Substitutions in an antibody Fv designed against the ThaH carrier domain

The target was the carrier domain of the polyketide synthase ThaH from Burkholderia thailandensis.

Target sequence: GLVGGLEGEVLALWRETLKVGDIGPTDGFFDAGGDSILAVALAARIEQRFGVTFSATTLFKYACVRDIAGYIASAE

Starting antibody Fv: VH: QVQLQQPGAELVKPGASVRLSCKASGYTFTSKNIYWVRQRPGQGLQSIGGINPKFGATNFNERFKTKATLTVDKSSSIAYLQLNSLTSEDSAVYYCTRGRYIYYGLLYTYWGQGTLVTVSA VL: DIQMTQTTSSLSASLGDRVTISCRASQDIDGYLNWYQQKPDGTVKLLIYYASRLHSGVSSRFSGSGSGTDYSLTIKNLEQEDIATYFCQQNFPYLGTFGGGTKLEIK

Backbone model:
């Protein structure tokens, strides 16, 4: 179904970064083919789009779209 | 208290450019994106684009990619919208607004009072 | 792009009335819809987010409802300060799009 709101925006950035379309909001970044280089790229995109502090190491704690969305929403 | 201060009006000539200011106060300027919204006389609201003040990264409504430029001055907490190659179609009120992302998406939670731009010979 | 249609461009009502303003999306937007109020002096504020959630500090006389493509804003016990233009906005995925607005007047 439609994944909207903040999860939807984060999911779009993930798909752009990993170049894959078959990712759900609970799939782990590293399990879905992410690596440390892609983690840096994704983290930069998240910071720039949403105006929050987010690093590649933050991705260890918040390793899926749903967790990232929760982090972004709670950051303000 | 969060405030976004905009000048009330700008009178400009066709073909010129204008740079509109939005002075933010009452919060950490680099912590939230600033967005710009246009309203032509008697018309609805139209999003122009937004800027991340920390990195200067911008995102535009496609219709405004060549018309508008967004910048910030971090030391003064001012966001700027520059409008290029003005025509009478650009006469409008221009709002700045502070966006906030919640789980349900982007909200425009604080608004400036708007700057009326009049383009006339 | 998703188009947002507010078919009624203006409404007249009496003080104390209940009014409903409609908004239709060109496709299912799953409740990702906000309502904004623009006063005659030009000041704008957020009223409702996610179709039905009341923004902090907004009177409980305002309520929102709807799903899929059809949404509405209801104002009960209409007061003089409710004279304004009301805009719906879908807010997914990027900047979003506004409806054309519905101007509310008191007769």
């Amino acid at each position: 179904g439609l994944v909207g709101g903040l999860e939807g925006e984060v999911l779009a950035l993930w798909r752009e970064t990993l170049k894959v379309g078959d990712i759900g909001p609970t799939d782990g970044f590293f399990d879905a083919g992410g690596d440390s280089i892609l983690a840096v790229a994704l983290a930069a995109r998240i910071e720039q789009r949403f105006g929050v502090t987010f690093s590649a190491t933050t991705l260890f704690k918040y390793a899926c779209v749903r967790d990232i969305a929760g982090y972004i929403a709670s950051a303000e | 208290q969060v405030q976004l201060q905009q000048p009330g009006a700008e009178l400009v000539k066709p073909g010129a450019s204008v740079r509109l200011s939005c002075k933010a106060s009452g919060y950490t300027f680099t912590s939230k994106n600033i967005y710009w919204v246009r309203q032509r006389p008697g018309q609805g609201l139209q999003s122009i684009g937004g800027i991340n003040p920390k990195f200067g990264a911008t995102n535009f409504n496609e219709r405004f990619k060549t018309k508008a430029t967004l910048t910030v001055d971090k030391s003064s907490s001012i966001a700027y919208l520059q409008l290029n190659s003005l025509t009478s179609e650009d006469s409008a009120v221009y709002y700045c607004t502070r966006g906030r992302y919640i789980y349900y998406g982007l909200l425009y939670t604080y608004w400036g009072q708007g700057t009326l731009v009049t383009v006339s010979a | 792009d998703i188009q947002m249609t507010q078919t009624t461009s203006s409404l007249s009502a009496s003080l104390g009335d209940r009014v409903t303003i409609s908004c239709r999306a060109s496709q299912d937007i799953d409740g990702y819809l906000n309502w904004y109020q623009q006063k005659p002096d030009g000041t704008v504020k957020l009223l409702i987010y996610y179709a039905s959630r009341l923004h902090s500090g907004v009177s409980s006389r305002f309520s929102g409802s709807g799903s899929g493509t059809d949404y509405s804003l209801t104002i009960k016990n209409l007061e003089q300060e409710d004279i304004a233009t009301y805009f719906c906005q879908q807010n997914f995925p990027y900047l979003g799009t506004f409806g054309g607005g519905t101007k509310l007047e008191i007769k």

Every structure and binding outcome described here was computed rather than measured.

The first variant, H:Tyr101Pro in CDR-H3, was predicted to bind the target more loosely than the starting design. (H: and L: mark the binder's heavy and light chains, each numbered sequentially; target residues have no prefix.) Neither design could be placed reliably on the target, so no contact explained the difference. The starting design remained the reference, the best design so far and the parent of the next variant.

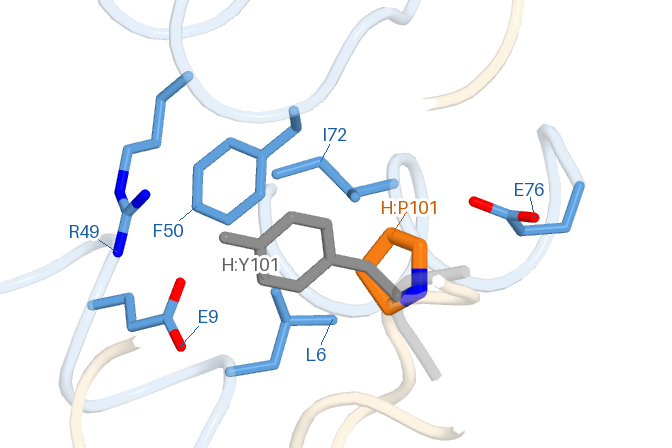
H:Tyr101Pro, with the old side chain in gray, the new one in orange, and target residues including Leu6, Glu9 and Phe50 in blue. These views use one predicted model apiece and draw its polar contacts as dashes; the text goes by what most predictions agree on, which may be fewer bonds.

Carrying H:Gly105Glu, also in CDR-H3, the binder was expected to attach less firmly. The substitution put a charged side chain where there had been none, but with the binding geometry still uncertain, its cost could not be traced. It was dropped.

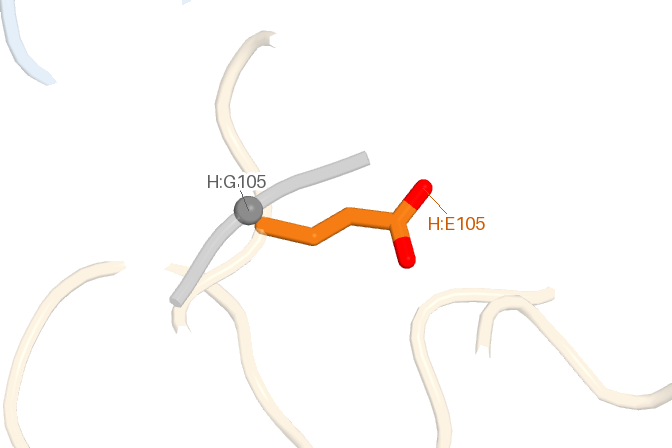
H:Gly105Glu, with the old binder laid onto the new pose and no target residue near enough to draw.

In silico, H:Asn59Gln in CDR-H2 lowered affinity for the target. The amide side chain grew by one methylene group, and again there was no dependable complex to interpret. The reference was unchanged.

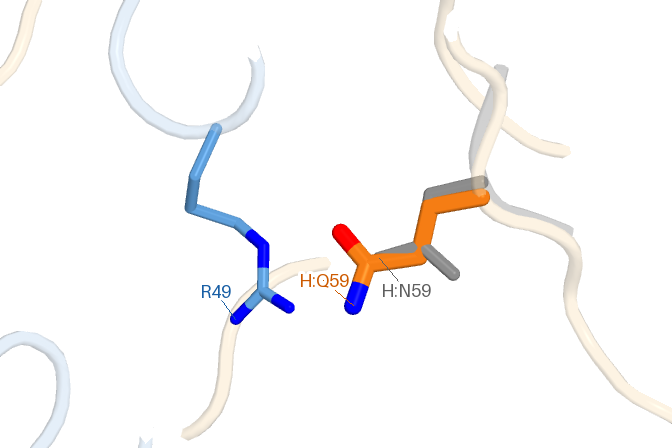
H:Asn59Gln beside target Arg49.

With L:Asp30Asn in CDR-L1, the Fv was predicted to bind more tightly. It now took up a well-defined position, with L:Asn30 resting against target Leu2. A neutral amide is probably easier to accommodate beside a leucine than a carboxylate of the same size, which pays more for shedding water. This variant became the reference.

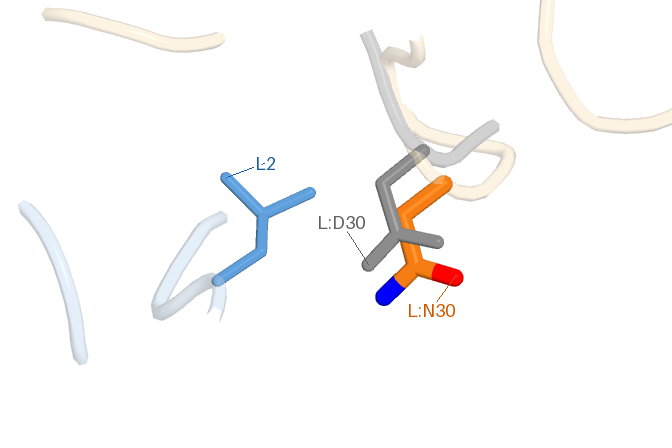
L:Asp30Asn beside target Leu2.

Carrying H:Phe55Leu in CDR-H2 together with H:Tyr101Arg, the binder was expected to attach far less firmly. In the reference, H:Phe55 lay against target Glu47, while H:Tyr101 contacted Leu6 and Phe50 and hydrogen-bonded to Glu9. Without the two aromatic rings, the binder no longer settled into a reliable position. Either substitution could have been responsible, and neither was kept.

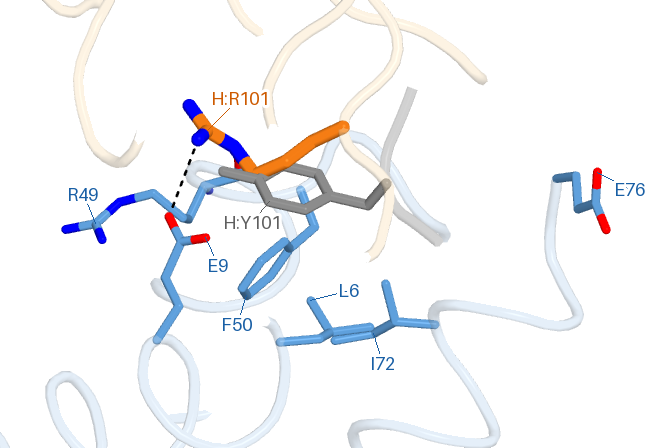
H:Tyr101Arg among target residues including Leu6, Glu9 and Phe50.

In silico, H:Asn33Leu in CDR-H1 raised affinity greatly. The asparagine had hydrogen-bonded to the backbone of target Arg49, whereas the leucine lay against Phe50 and Gly51. Covering an aromatic side chain with hydrocarbon was apparently worth more than a polar bond that water could also supply. The substitution joined L:Asp30Asn in the reference.

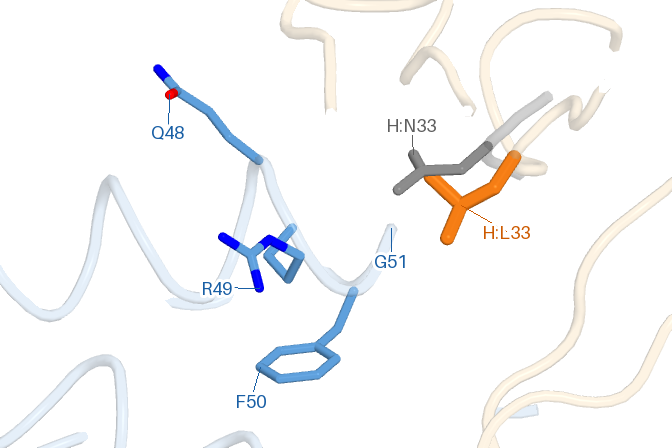
H:Asn33Leu with target Gln48, Arg49, Phe50 and Gly51.

The pairing of H:Tyr101Pro with L:Pro93Glu in CDR-L3 was predicted to tighten binding. H:Pro101 kept the tyrosine's contact with target Phe50 but gave up those with Leu6 and Glu9, including the hydrogen bond. Light-chain position 93 made no persistent contact before or after, yet its neighbours gained some: L:Phe92 formed a backbone-to-backbone hydrogen bond with target Gly5, and L:Tyr94 met Phe50. Removing the light-chain proline may have let that loop adjust. H:Tyr101Pro alone had been unfavorable, but in a different background, so the credit could not be divided. Both substitutions were carried forward.

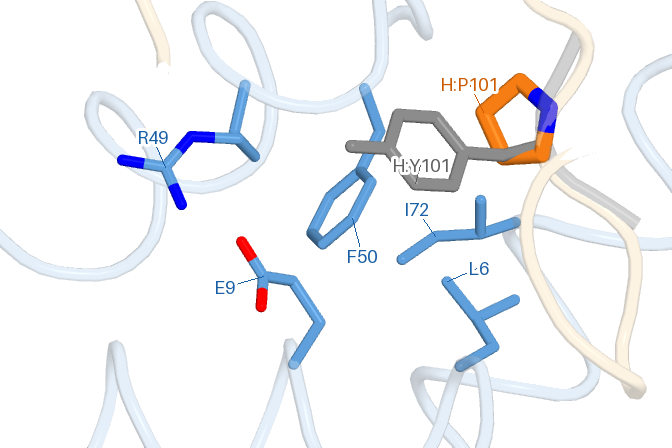
H:Tyr101Pro with target Leu6, Glu9, Arg49, Phe50 and Ile72.

Carrying H:Gly105Ser, the binder was expected to attach much less firmly than this new reference. The glycine had only grazed target Gly5 and Leu6, and the serine made no lasting contact. Nearby, H:Tyr103 lost its backbone hydrogen bond to Leu6, and H:Pro101 traded Phe50 for Ile72. This suggested that the loop depended on glycine's small size or backbone freedom. The glycine was retained.

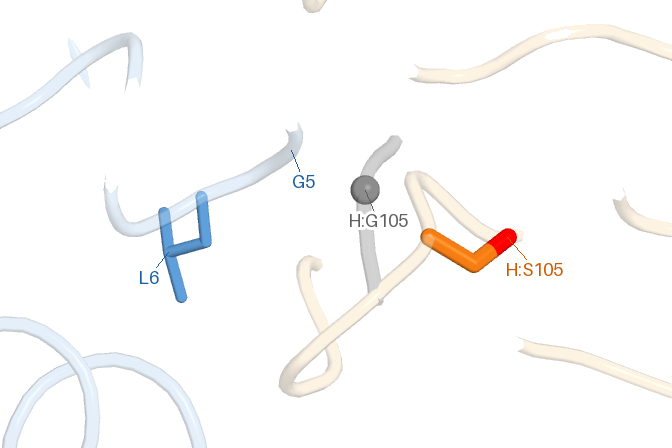
H:Gly105Ser beside target Gly5 and Leu6.

In silico, H:Tyr103Arg in CDR-H3 lowered affinity sharply. The backbone hydrogen bond to target Leu6 survived, but the tyrosine's hydrogen bond to Glu7 and its packing against Glu7 and Ala69 did not. Arginine formed no salt bridge with Glu7 in return, so the shape of the ring and its hydroxyl seemed to matter more than a complementary charge. The variant was set aside.

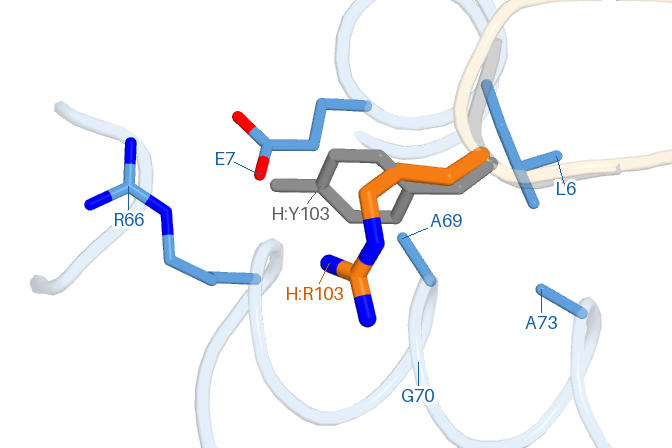
H:Tyr103Arg among target residues including Leu6, Glu7 and Ala69.

With H:Tyr35Asp in CDR-H1 and L:Phe92Leu in CDR-L3, the Fv was predicted to bind far more loosely. H:Tyr35 had only brushed target Arg49, whereas L:Phe92 had spread across Leu2, Val3 and Gly4 and bonded to the Gly5 backbone. The variant could not be positioned with confidence. Although the phenylalanine had the broader contact, the paired change could not show which loss mattered, and the reference stood.

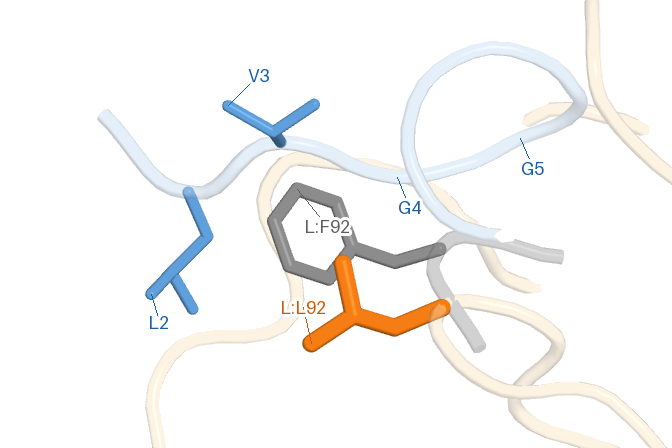
L:Phe92Leu with target Leu2, Val3, Gly4 and Gly5.

Carrying H:Gly105Thr, the binder was expected to hold the target far less firmly. The threonine made only glancing contact with target Leu6. The backbone bond from H:Tyr103 to Leu6 disappeared again, as did a salt bridge between H:Lys32 and Glu76. New contacts of H:Pro101 with Ile72, H:Tyr103 with Gly70 and L:Asp28 with Leu2 did not compensate. Glutamate, serine and threonine had each fared worse than glycine, consistent with a position that tolerates side chains poorly. Glycine stayed.

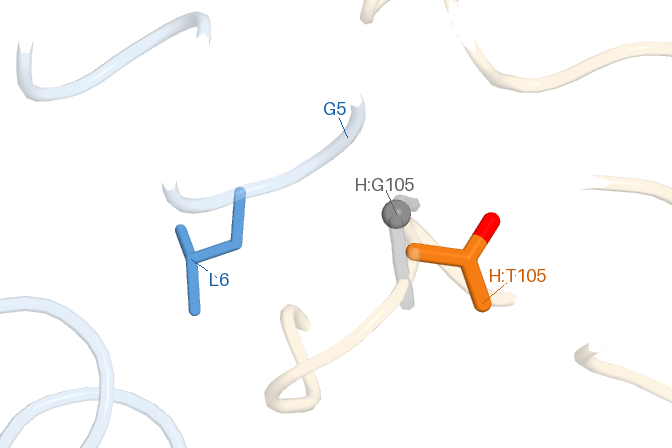
H:Gly105Thr beside target Gly5 and Leu6.

In silico, H:Leu33Tyr combined with H:Asn59Asp lowered affinity greatly. H:Tyr33 gave up the leucine's contact with target Phe50, lying instead against Arg49 and hydrogen-bonding to the backbones of Gln48 and Arg49. H:Asp59 kept the asparagine's contact with Arg49 and added a salt bridge. Elsewhere, H:Tyr103 gained a hydrogen bond to Arg66, L:Asp28 reached Leu2 and L:Tyr94 reached Arg49. However, H:Pro101 also left Phe50, and H:Asn52 lost its bond to the Glu47 backbone and its packing against Gln48. The added polar bonds apparently did not repay these losses, though neither substitution could be blamed individually. Both were discarded.

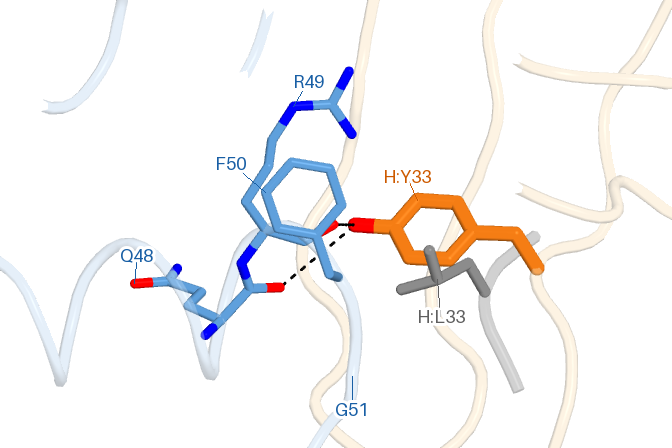
H:Leu33Tyr with target Gln48, Arg49, Phe50 and Gly51.

The variant with H:Ser31Thr in CDR-H1 and H:Asn52His in CDR-H2 was predicted to bind more loosely. Serine and threonine alike scarcely reached target Gly51. The histidine still lay against Gln48 but lacked the asparagine's hydrogen bonds to the backbones of Glu47 and Gln48, while H:Pro101 gained contact with Ile72. The missing bonds were a plausible cause, although the pairing left this unproven. The reference was kept.

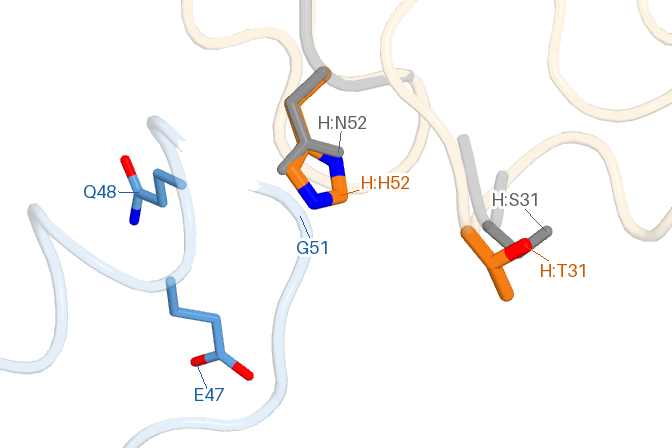
H:Asn52His and H:Ser31Thr with target Glu47, Gln48 and Gly51.

Carrying H:Tyr35Gly alone, the binder was expected to attach far less firmly, and it no longer had a well-defined position on the target. The tyrosine's marginal contact with target Arg49 did not explain so large an effect. Its ring may instead have supported the surrounding binder loops, which would also fit the earlier variant containing H:Tyr35Asp. The tyrosine was retained.

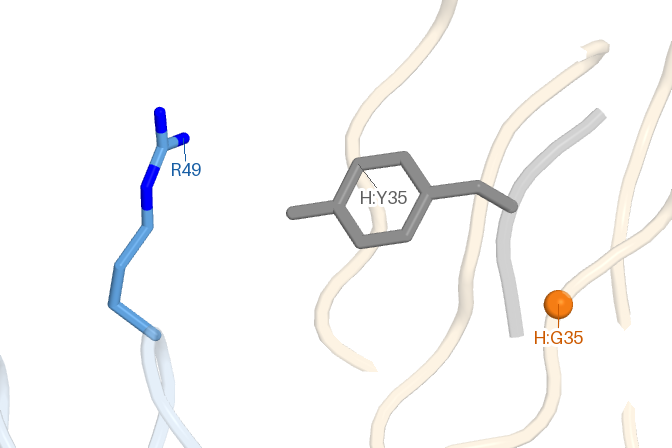
H:Tyr35Gly beside target Arg49.

In silico, H:Tyr35Asp together with H:Tyr103Leu lowered affinity steeply. The aspartate found no stable partner on the target. H:Leu103 preserved the backbone bond to Leu6 and lay against Ala69 and Ala73, but lost both the packing and the hydrogen bond with Glu7, while H:Lys32 gained packing against Glu76. Replacing either tyrosine singly with another residue had already been costly, so both changes may have contributed. Neither was adopted.

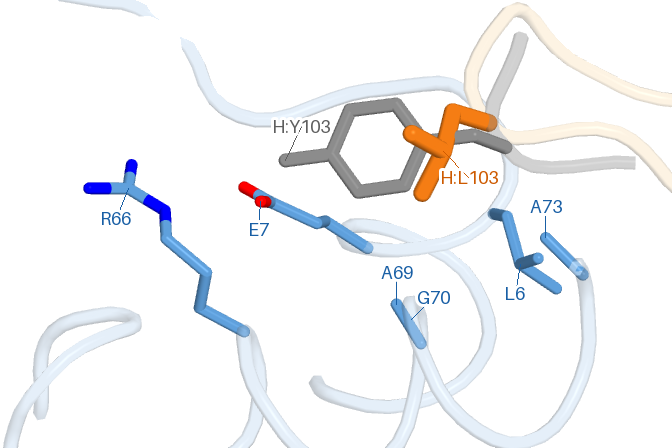
H:Tyr103Leu among target residues including Leu6, Glu7, Ala69 and Ala73.

The best design overall carried H:Asn33Leu, H:Tyr101Pro, L:Asp30Asn and L:Pro93Glu. It was predicted to bind far more tightly than the starting design, through a confidently modelled interface.

Final design: VH: QVQLQQPGAELVKPGASVRLSCKASGYTFTSKLIYWVRQRPGQGLQSIGGINPKFGATNFNERFKTKATLTVDKSSSIAYLQLNSLTSEDSAVYYCTRGRPIYYGLLYTYWGQGTLVTVSA VL: DIQMTQTTSSLSASLGDRVTISCRASQDINGYLNWYQQKPDGTVKLLIYYASRLHSGVSSRFSGSGSGTDYSLTIKNLEQEDIATYFCQQNFEYLGTFGGGTKLEIK

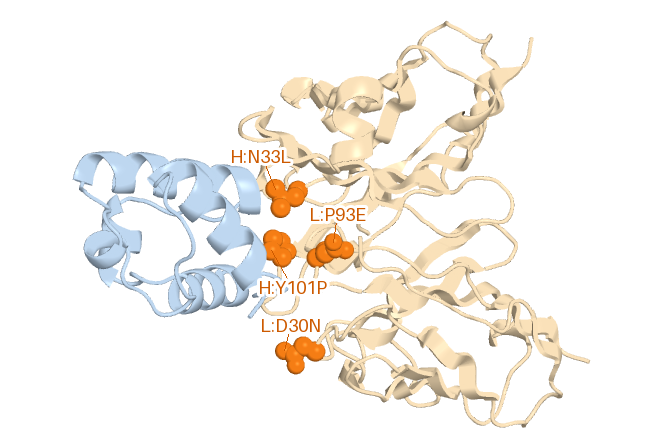
The whole final complex, with the target in pale blue, the binder in pale orange and the side chains that differ from the start as orange spheres.

The predictions favored a binder that surrounded target Phe50 with nonpolar surface, supplied by H:Leu33, H:Pro101 and L:Tyr94, the last also covering Leu6 and Glu9. Aromatic rings at L:Phe92 and L:Tyr32 lay along the target's loop from Leu2 to Gly5, and a neutral amide was preferred to an acid at light-chain position 30. Backbone hydrogen bonds joined L:Phe92 to Gly5 and H:Tyr103 to Leu6, and tyrosine at the latter position also engaged Glu7 and Ala69. Along the target's helix from Glu47 to Arg49, the small amide of H:Asn52 bonded to the backbone, flanked by packing from H:Phe55, H:Ala57 and H:Asn59. The basic residues H:Lys32 and H:Arg100 met Glu76, the lysine through a salt bridge.

The predictions argued against adding a side chain at H:Gly105, replacing H:Tyr35 or H:Tyr103, and trading the cover over Phe50 for extra polar bonds. Glycine and tyrosine were strongly favored at heavy-chain positions 105 and 35 despite hardly reaching the target, probably because they maintained the shape of the loops that did.